The surface this nanobody covers is made of one face of a helix, the loop that follows it and a few neighboring segments of a bacterial cytidyltransferase-like domain-containing protein. It mixes nonpolar side chains with acidic ones and exposed backbone.

Target sequence: MSVVFVGRFQPLHNGHVSVIQQYTDLVIAIGSSQYSRSADNPLNFAERLWCLQQVTTAPIVAVPDIHDDAHWVEHLLNIVYTVTPTVDGVISGNAHVQRLCQAAGVTVIPIVPTLPIDATALRQLIRQHNPIWKQYVPTVIHQSIEPIIAQTPA

Starting nanobody sequence: QVQLVESGGGSVQAGGSLRLSCAASGYTSKYFVIAWFRQAPGKGDERVAVIRISNGATNYADSVKGRFTISQDNAKNTVYLQMNSLKPEDTALYYCASREGLTFKDEYLNWGQGTQVTVSS

Predicted structure:
């Protein structure tokens, strides 16, 4: 079963790692890949890529926003098809992505949450210098993400 | 109309090799994909190899990785399945199928008749 996991990974967290570990034939698509140093997108594409590479050998592709819902699934799949010939499902926790896939006739695989907090809450904890965020993020990336996220305005 | 014609099946001793061919005509889509499937006695269909014609991207079932190679010859409109280090469990009816759509909801719409591969101990 060939799947694509779509997310922003801002930051990568243990919930994402749990999803990645469930599949042997996975492509990771980093959405909103063109944005950085903003409240919702503090890390640039290269920083997110590096974090993922610490936890997986899966192929990773950049999916920049095109602000065109009608063509977004085509945009995604054309990028994904550069690294794999077919995809049997899309994994996303984002309701907008899920809706676009469903409208295009693309199978959506839901994410069962495994953490009590999400990436938005993690970014807030990091900005508050609250170390509880460390429990939910792979140790290997802590020092790479903390200063970047702490310095971006909310 | 897409037409698919397989050839190259036969009998071989374990450890041997065979090359299957799938001659494909009539396709127009840039999303054209050819896959090799097999059906062993008492088992469902298994997609063993797949190729995207536009860029040559490939994928394999875990059961055949490292032993089977899918390839294409665009001048001949033919896709090959090179099968090396064959095992008795590779005994099956092998057939190619194609799909033309962007999304994977577009089912494999065209199927060849199949070619038998028998691997003896």
């Amino acid at each position: 079963m060939s799947v694509v996991f779509v997310g922003r990974f801002q930051p990568l967290h243990n919930g994402h790692v749990s999803v990645i570990q469930q599949y042997t034939d996975l492509v990771i698509a980093i959405g909103s890949s063109q944005y950085s140093r903003s409240a919702d997108n503090p890390l640039n594409f290269a920083e997110r890529l590096w974090c993922l590479q610490q936890v997986t050998t899966a192929p990773i592709v950049a999916v920049p926003d095109i602000h065109d819902d009608a063509h977004w699934v085509e945009h995604l799949l054309n990028i994904v098809y550069t690294v794999t010939p077919t995809v049997d499902g899309v994994i996303s926790g984002n309701a907008h992505v899920q809706r676009l896939c469903q409208a295009a006739g693309v199978t959506v695989i839901p994410i069962v949450p495994t953490l009590p907090i999400d990436a938005t809450a993690l970014r807030q904890l990091i900005r508050q210098h609250n170390p509880i965020w460390k429990q939910y993020v792979p140790t290997v990336i802590h020092q790479s993400i903390e200063p970047i996220i702490a310095q971006t305005p909310a | 109309q897409v037409q698919l014609v397989e050839s190259g099946g036969g009998s071989v001793q374990a450890g041997g090799s065979l090359r299957l061919s799938c001659a494909a005509s009539g396709y127009t889509s840039k999303y054209f994909v050819i896959a090799w499937f097999r059906q062993a006695p008492g088992k469902g269909d298994e997609r063993v190899a797949v190729i995207r014609i536009s860029n040559g991207a490939t994928n394999y079932a875990d059961s055949v990785k490292g032993r089977f190679t899918i390839s294409q010859d665009n001048a001949k409109n033919t896709v090959y399945l090179q099968m090396n280090s064959l095992k008795p469990e590779d005994t099956a009816l092998y057939y190619c199928a194609s799909r033309e759509g962007l999304t994977f909801k577009d089912e494999y719409l065209n199927w060849g008749q199949g070619t038998q591969v028998t691997v003896s101990s």

Residues are numbered sequentially along each chain, not by an antibody scheme. All structures here are computed, and every effect on binding is judged from a prediction of the interface rather than measured. Each variant is built from the best design so far, called the parent sequence, and compared with it.

At the start, the binder's CDR2 gathers V50, R52, A57 and N59 around target P85. In CDR3, L102 lies against the target helix, while T103, F104 and K105 cover the region around target V106. Framework R47 forms a salt bridge with target D88, and Y31 in CDR1 hydrogen-bonds to target E74.

The first variant combines T103L and F104L in CDR3 and is expected to be a weaker binder. In the parent sequence, T103 rests on target V106, and F104 spreads across target V87, D88, G89, V106 and T107. The variant cannot be placed reliably on the target, so its contacts are unknown. Leucine may cover this patch less well than a flat ring, although either edit could be responsible.

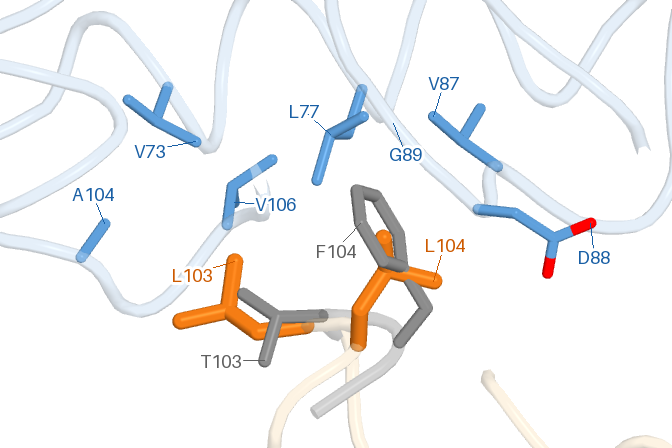
Binder edits T103L and F104L near target V87, D88 and V106, with old side chains gray, new ones orange and target residues blue. Here and below, any dashes link polar atoms that lie close in one sampled model; the text counts only contacts that most of the models share.

Together, Y31N, K105L and Y108D are computed to be strongly unfavorable. The edits replace the tyrosine that bonds to target E74, the lysine that lies against target G105 and a CDR3 tyrosine with no lasting contact. No dependable binding geometry emerges. The binder also becomes more negative, which may suit this partly acidic surface poorly.

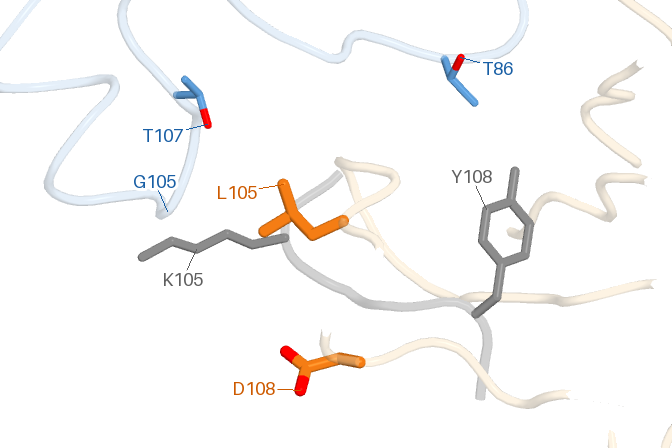
Binder edits K105L and Y108D with target T86, G105 and T107.

Pairing K105G with Y108R gives what is expected to be a much weaker binder. Its position on the target is again uncertain. Glycine removes the side chain that meets target G105 and may loosen CDR3. Net charge is preserved here, so overall charge alone cannot explain both this result and the previous one.

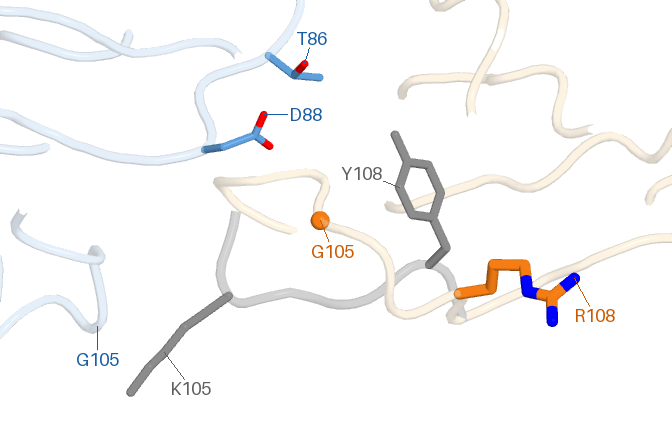
K105G and Y108R, superimposed on the parent's pose, with target T86, D88 and G105.

The edits R52S and F104V are computed to be unfavorable. Binder R52 normally lies against target Y81 and P85 and hydrogen-bonds to the P85 backbone, while F104 covers the patch beside target V87. Both replacements are much shorter and probably cannot reach as far, but the modelled complex is too uncertain to show this.

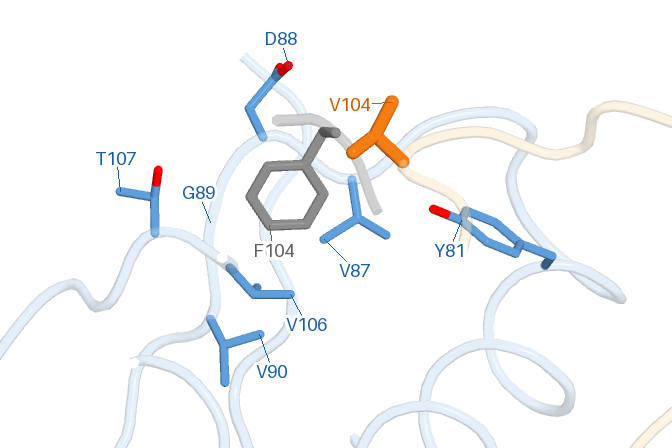
Binder edit F104V beside target V87, D88, G89 and V106.

With Y31Q, R52F and N55H, the nanobody is expected to be a far weaker binder. Each original residue supplies a hydrogen bond: Y31 to target E74, R52 to the backbone of target P85, and N55 to the backbone of target Y81. A phenylalanine side chain cannot donate such a bond, and the other replacements change its geometry. Without a trustworthy pose, loss of these bonds remains an inference.

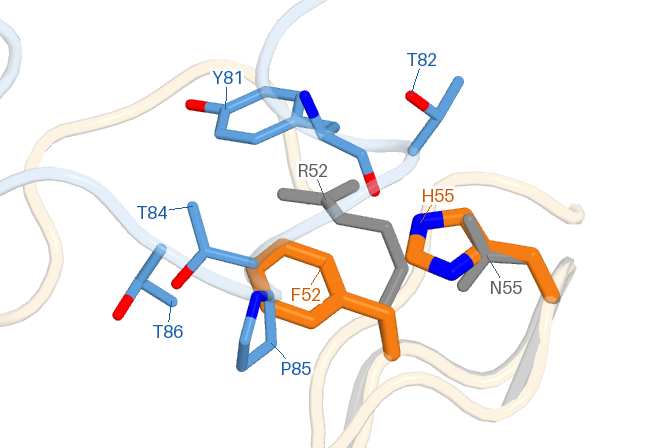
R52F and N55H, overlaid on the parent's pose, near target Y81, T82 and P85.

The combination of V50Y and F104L is computed to be highly unfavorable. Binder V50 sits against target P85, where a bulky tyrosine might crowd its CDR2 neighbors, and F104L again removes the ring next to target V87 and V106. The prediction settles on no clear arrangement, and the two effects cannot be separated.

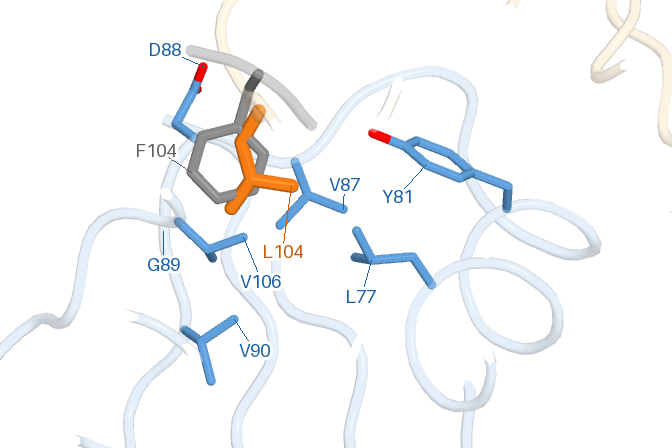
Binder edit F104L among target V87, D88, G89 and V106.

A variant carrying R52K, L102Y and F104L is expected to be a much weaker binder. In the parent sequence, L102 fits against target E74 and L77, and its backbone hydrogen-bonds to target Y81. Tyrosine may be too large there, while lysine at position 52 keeps the charge but lacks arginine's broad hydrogen-bonding group. The new contacts, including those of L104, cannot be assigned with confidence.

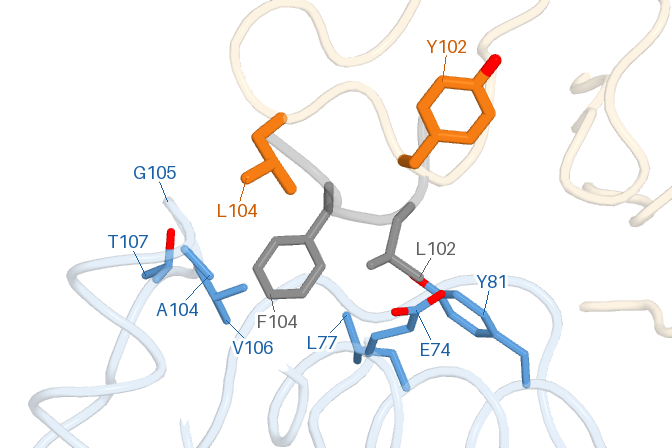
L102Y and F104L, placed on the parent's pose, with target E74, L77, Y81 and V106.

Introducing R52G, T58L and Y108K is computed to be very unfavorable. Binder T58 only grazes target P85 and Y108 has no stable partner, so losing the R52 side chain from target Y81 and P85 is a plausible cause. The variant has no reliable pose, however, and does not isolate that edit. The starting design remains the parent sequence.

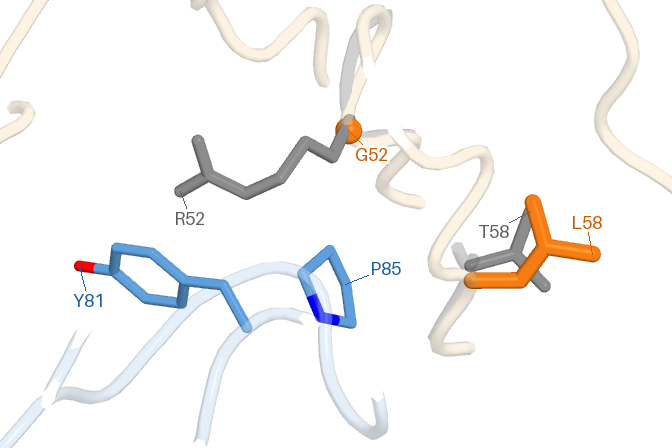
R52G and T58L, superimposed on the parent's pose, beside target Y81 and P85.

With F32M and A57V, the nanobody is expected to be a much stronger binder. Binder A57 touches only target P85, whereas V57 reaches target V83 and T84 as well, suggesting that its added methyl groups fill space along the loop. Position 32 in CDR1 has no lasting contact before or after, though it could contribute indirectly. Elsewhere, binder R99 gains a salt bridge to target D88, L102 gains packing against target Y81, and Y31 loses its bond to target E74. Both edits enter the parent sequence.

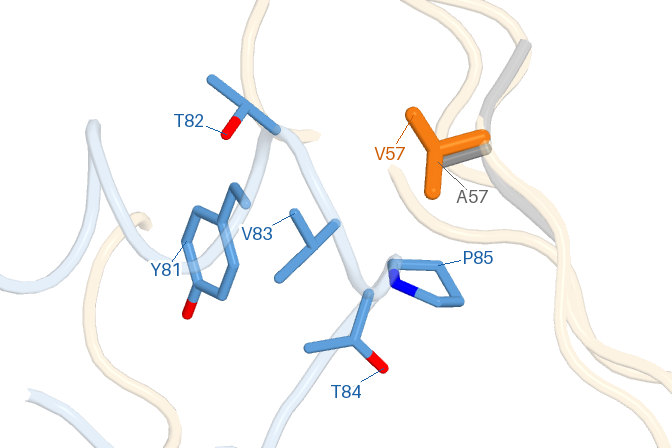
Binder edit A57V against target V83, T84 and P85.

The single CDR1 edit T28I is computed to be favorable. Neither threonine nor isoleucine makes a persistent contact with the target, so the contacts do not explain the gain. The edit is carried forward.

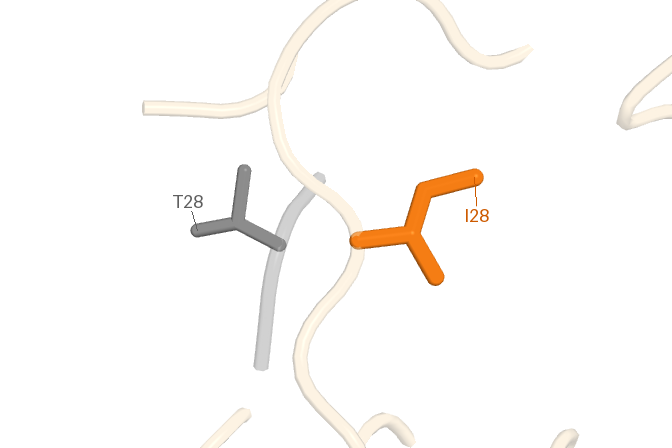
Binder edit T28I, with no target residue near enough to be drawn.

In CDR3, T103V, D106R and Y108D yield a variant that is expected to be a stronger binder. V103 keeps threonine's contact with target V106 but replaces a hydroxyl with a methyl, plausibly a better match for a nonpolar partner. Binder position 106 has no steady contact in either form, and D108 gives up the slight touch that Y108 now makes with target T86.

The surrounding contacts also shift. Binder Y31 and N59 regain hydrogen bonds to target E74 and S2, respectively, and F104 settles against target T86. Binder R47 loses a hydrogen bond to target S2, and R99 loses its links to target T86 and D88. All three edits join the parent sequence, with the credit undivided. Y108D also belongs to an earlier, much poorer variant, a reminder that a group's outcome says little about any one member.

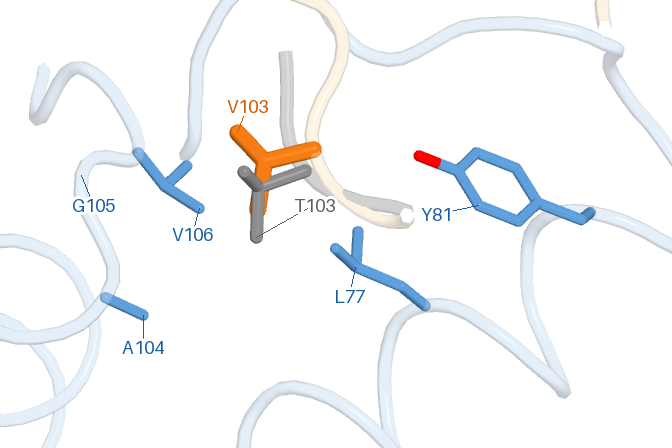
Binder edit T103V near target L77, Y81 and V106.

On its own, Y31H is computed to be roughly neutral. The hydrogen bond to target E74 disappears, and histidine merely brushes target N78. That bond therefore seems to add little, perhaps because water competes for it. The parent sequence keeps Y31.

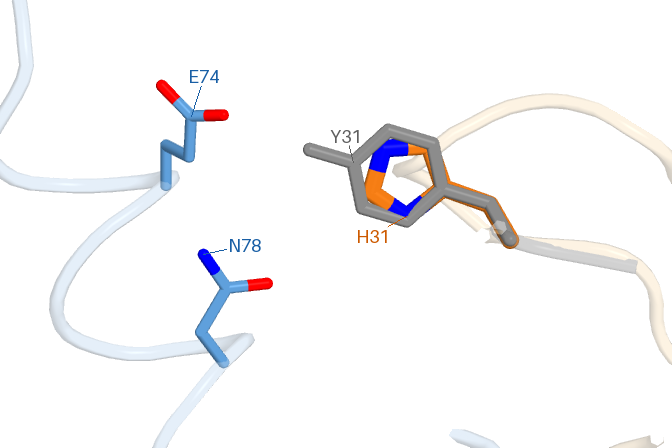
Binder edit Y31H with target E74 and N78.

The reversions V57A and V103T produce what is expected to be a far weaker binder. A57 retains target P85 but loses V83 and T84, and T103 still meets target V106, now with a more polar side chain. Since M32 and the other retained edits are still present, this supports a contribution from the valines as a pair, without showing how it is divided.

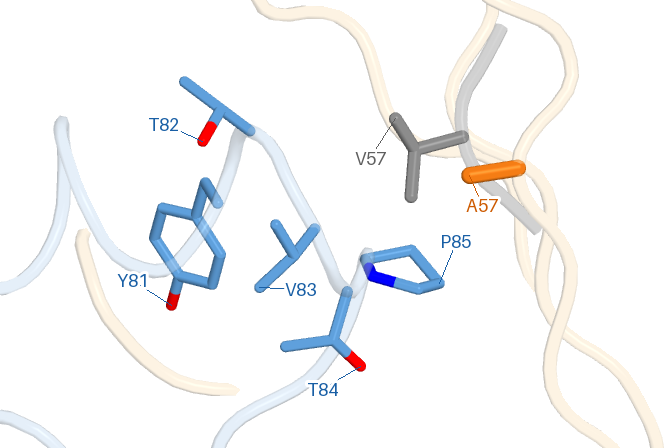
Binder edit V57A beside target V83, T84 and P85.

Combining Y31K with K105S is computed to be strongly unfavorable. K31 loses the hydrogen bond to target E74 and forms no stable salt bridge in its place, despite the complementary charge. S105 loses a light touch on target G105. Given that Y31H gives up the same bond at no clear cost, these small contact changes do not account for the size of the effect.

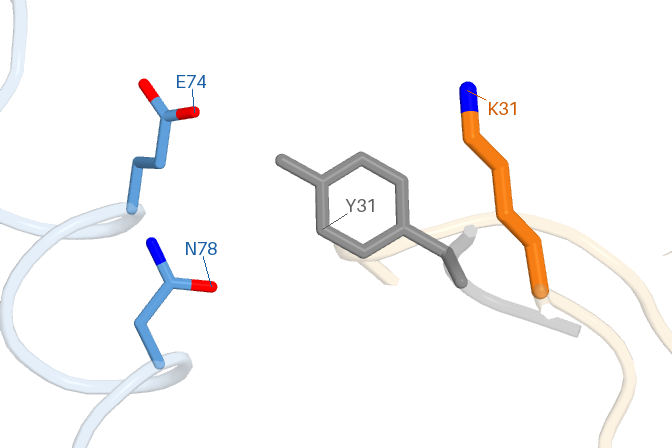
Binder edit Y31K near target E74 and N78.

The F104E variant is expected to be a weaker binder. Phenylalanine rests on target T86, and glutamate contacts both T86 and V87, so touching more residues is not necessarily better. A likely explanation is that a carboxylate is costly to shield from water and sits uneasily near target D88.

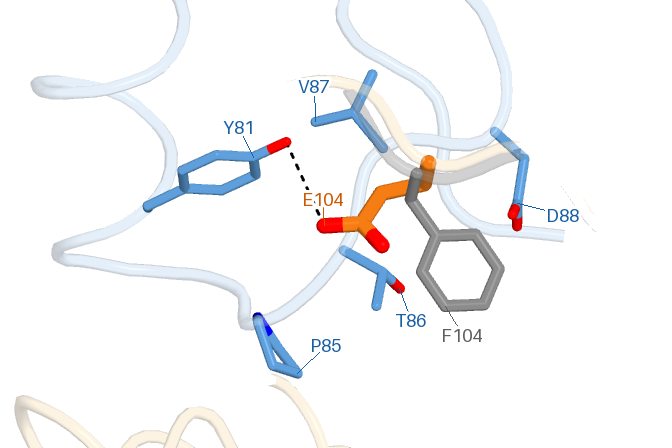
Binder edit F104E with target T86, V87 and D88.

Made together, Y31S, N55P and V103T are computed to be unfavorable. S31 no longer reaches target E74. P55 cannot donate asparagine's hydrogen bond to the backbone of target Y81 and only skims Y81 and T82. T103 makes glancing contact with target Y81, G105 and V106 in place of valine's packing on V106. Binder K105 gains a hydrogen bond to the backbone of target G105, apparently too little to compensate, and the edits are not kept.

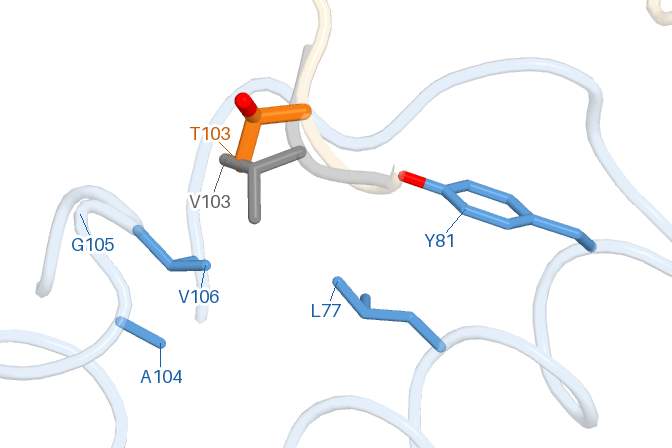
Binder edit V103T near target Y81, G105 and V106.

The best design overall carries T28I, F32M, A57V, T103V, D106R and Y108D. Its interface is predicted with confidence, and it is expected to be a much stronger binder than the starting nanobody.

Final sequence: QVQLVESGGGSVQAGGSLRLSCAASGYISKYMVIAWFRQAPGKGDERVAVIRISNGVTNYADSVKGRFTISQDNAKNTVYLQMNSLKPEDTALYYCASREGLVFKREDLNWGQGTQVTVSS

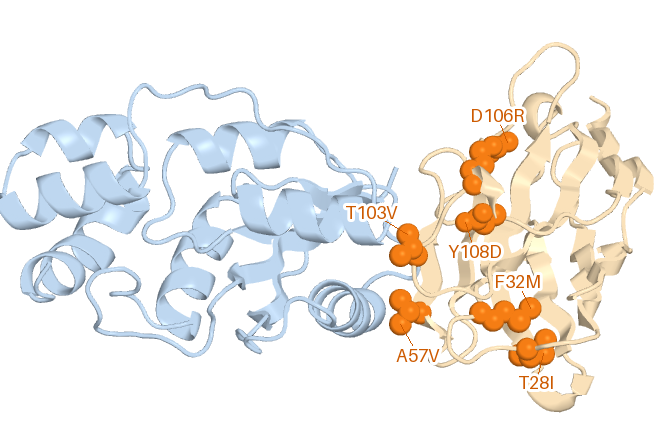
The whole final complex, with the target pale blue, the binder pale orange and side chains that differ from the start as orange spheres.

The predictions favor a binder that encloses target P85 with CDR2, using compact nonpolar side chains at positions 50 and 57 and hydrogen-bonding ones at 52, 55 and 59. R52 and N55 engage the target backbone, N59 reaches target S2 and D25, and nearby V33 and R47 meet target T86 and D88, respectively. In CDR3, the favored arrangement has leucine at 102 against the helix, valine at 103 against target V106 and phenylalanine at 104. Position 31 tolerates histidine, and isoleucine is preferred at 28 despite making no steady contact.

The predictions argue against glutamate at 104 and against returning both 57 and 103 to alanine and threonine. Variants that replace R52, N55 or K105, or put an aliphatic residue at 104, also fare poorly, though always alongside other edits, so those cautions are less certain.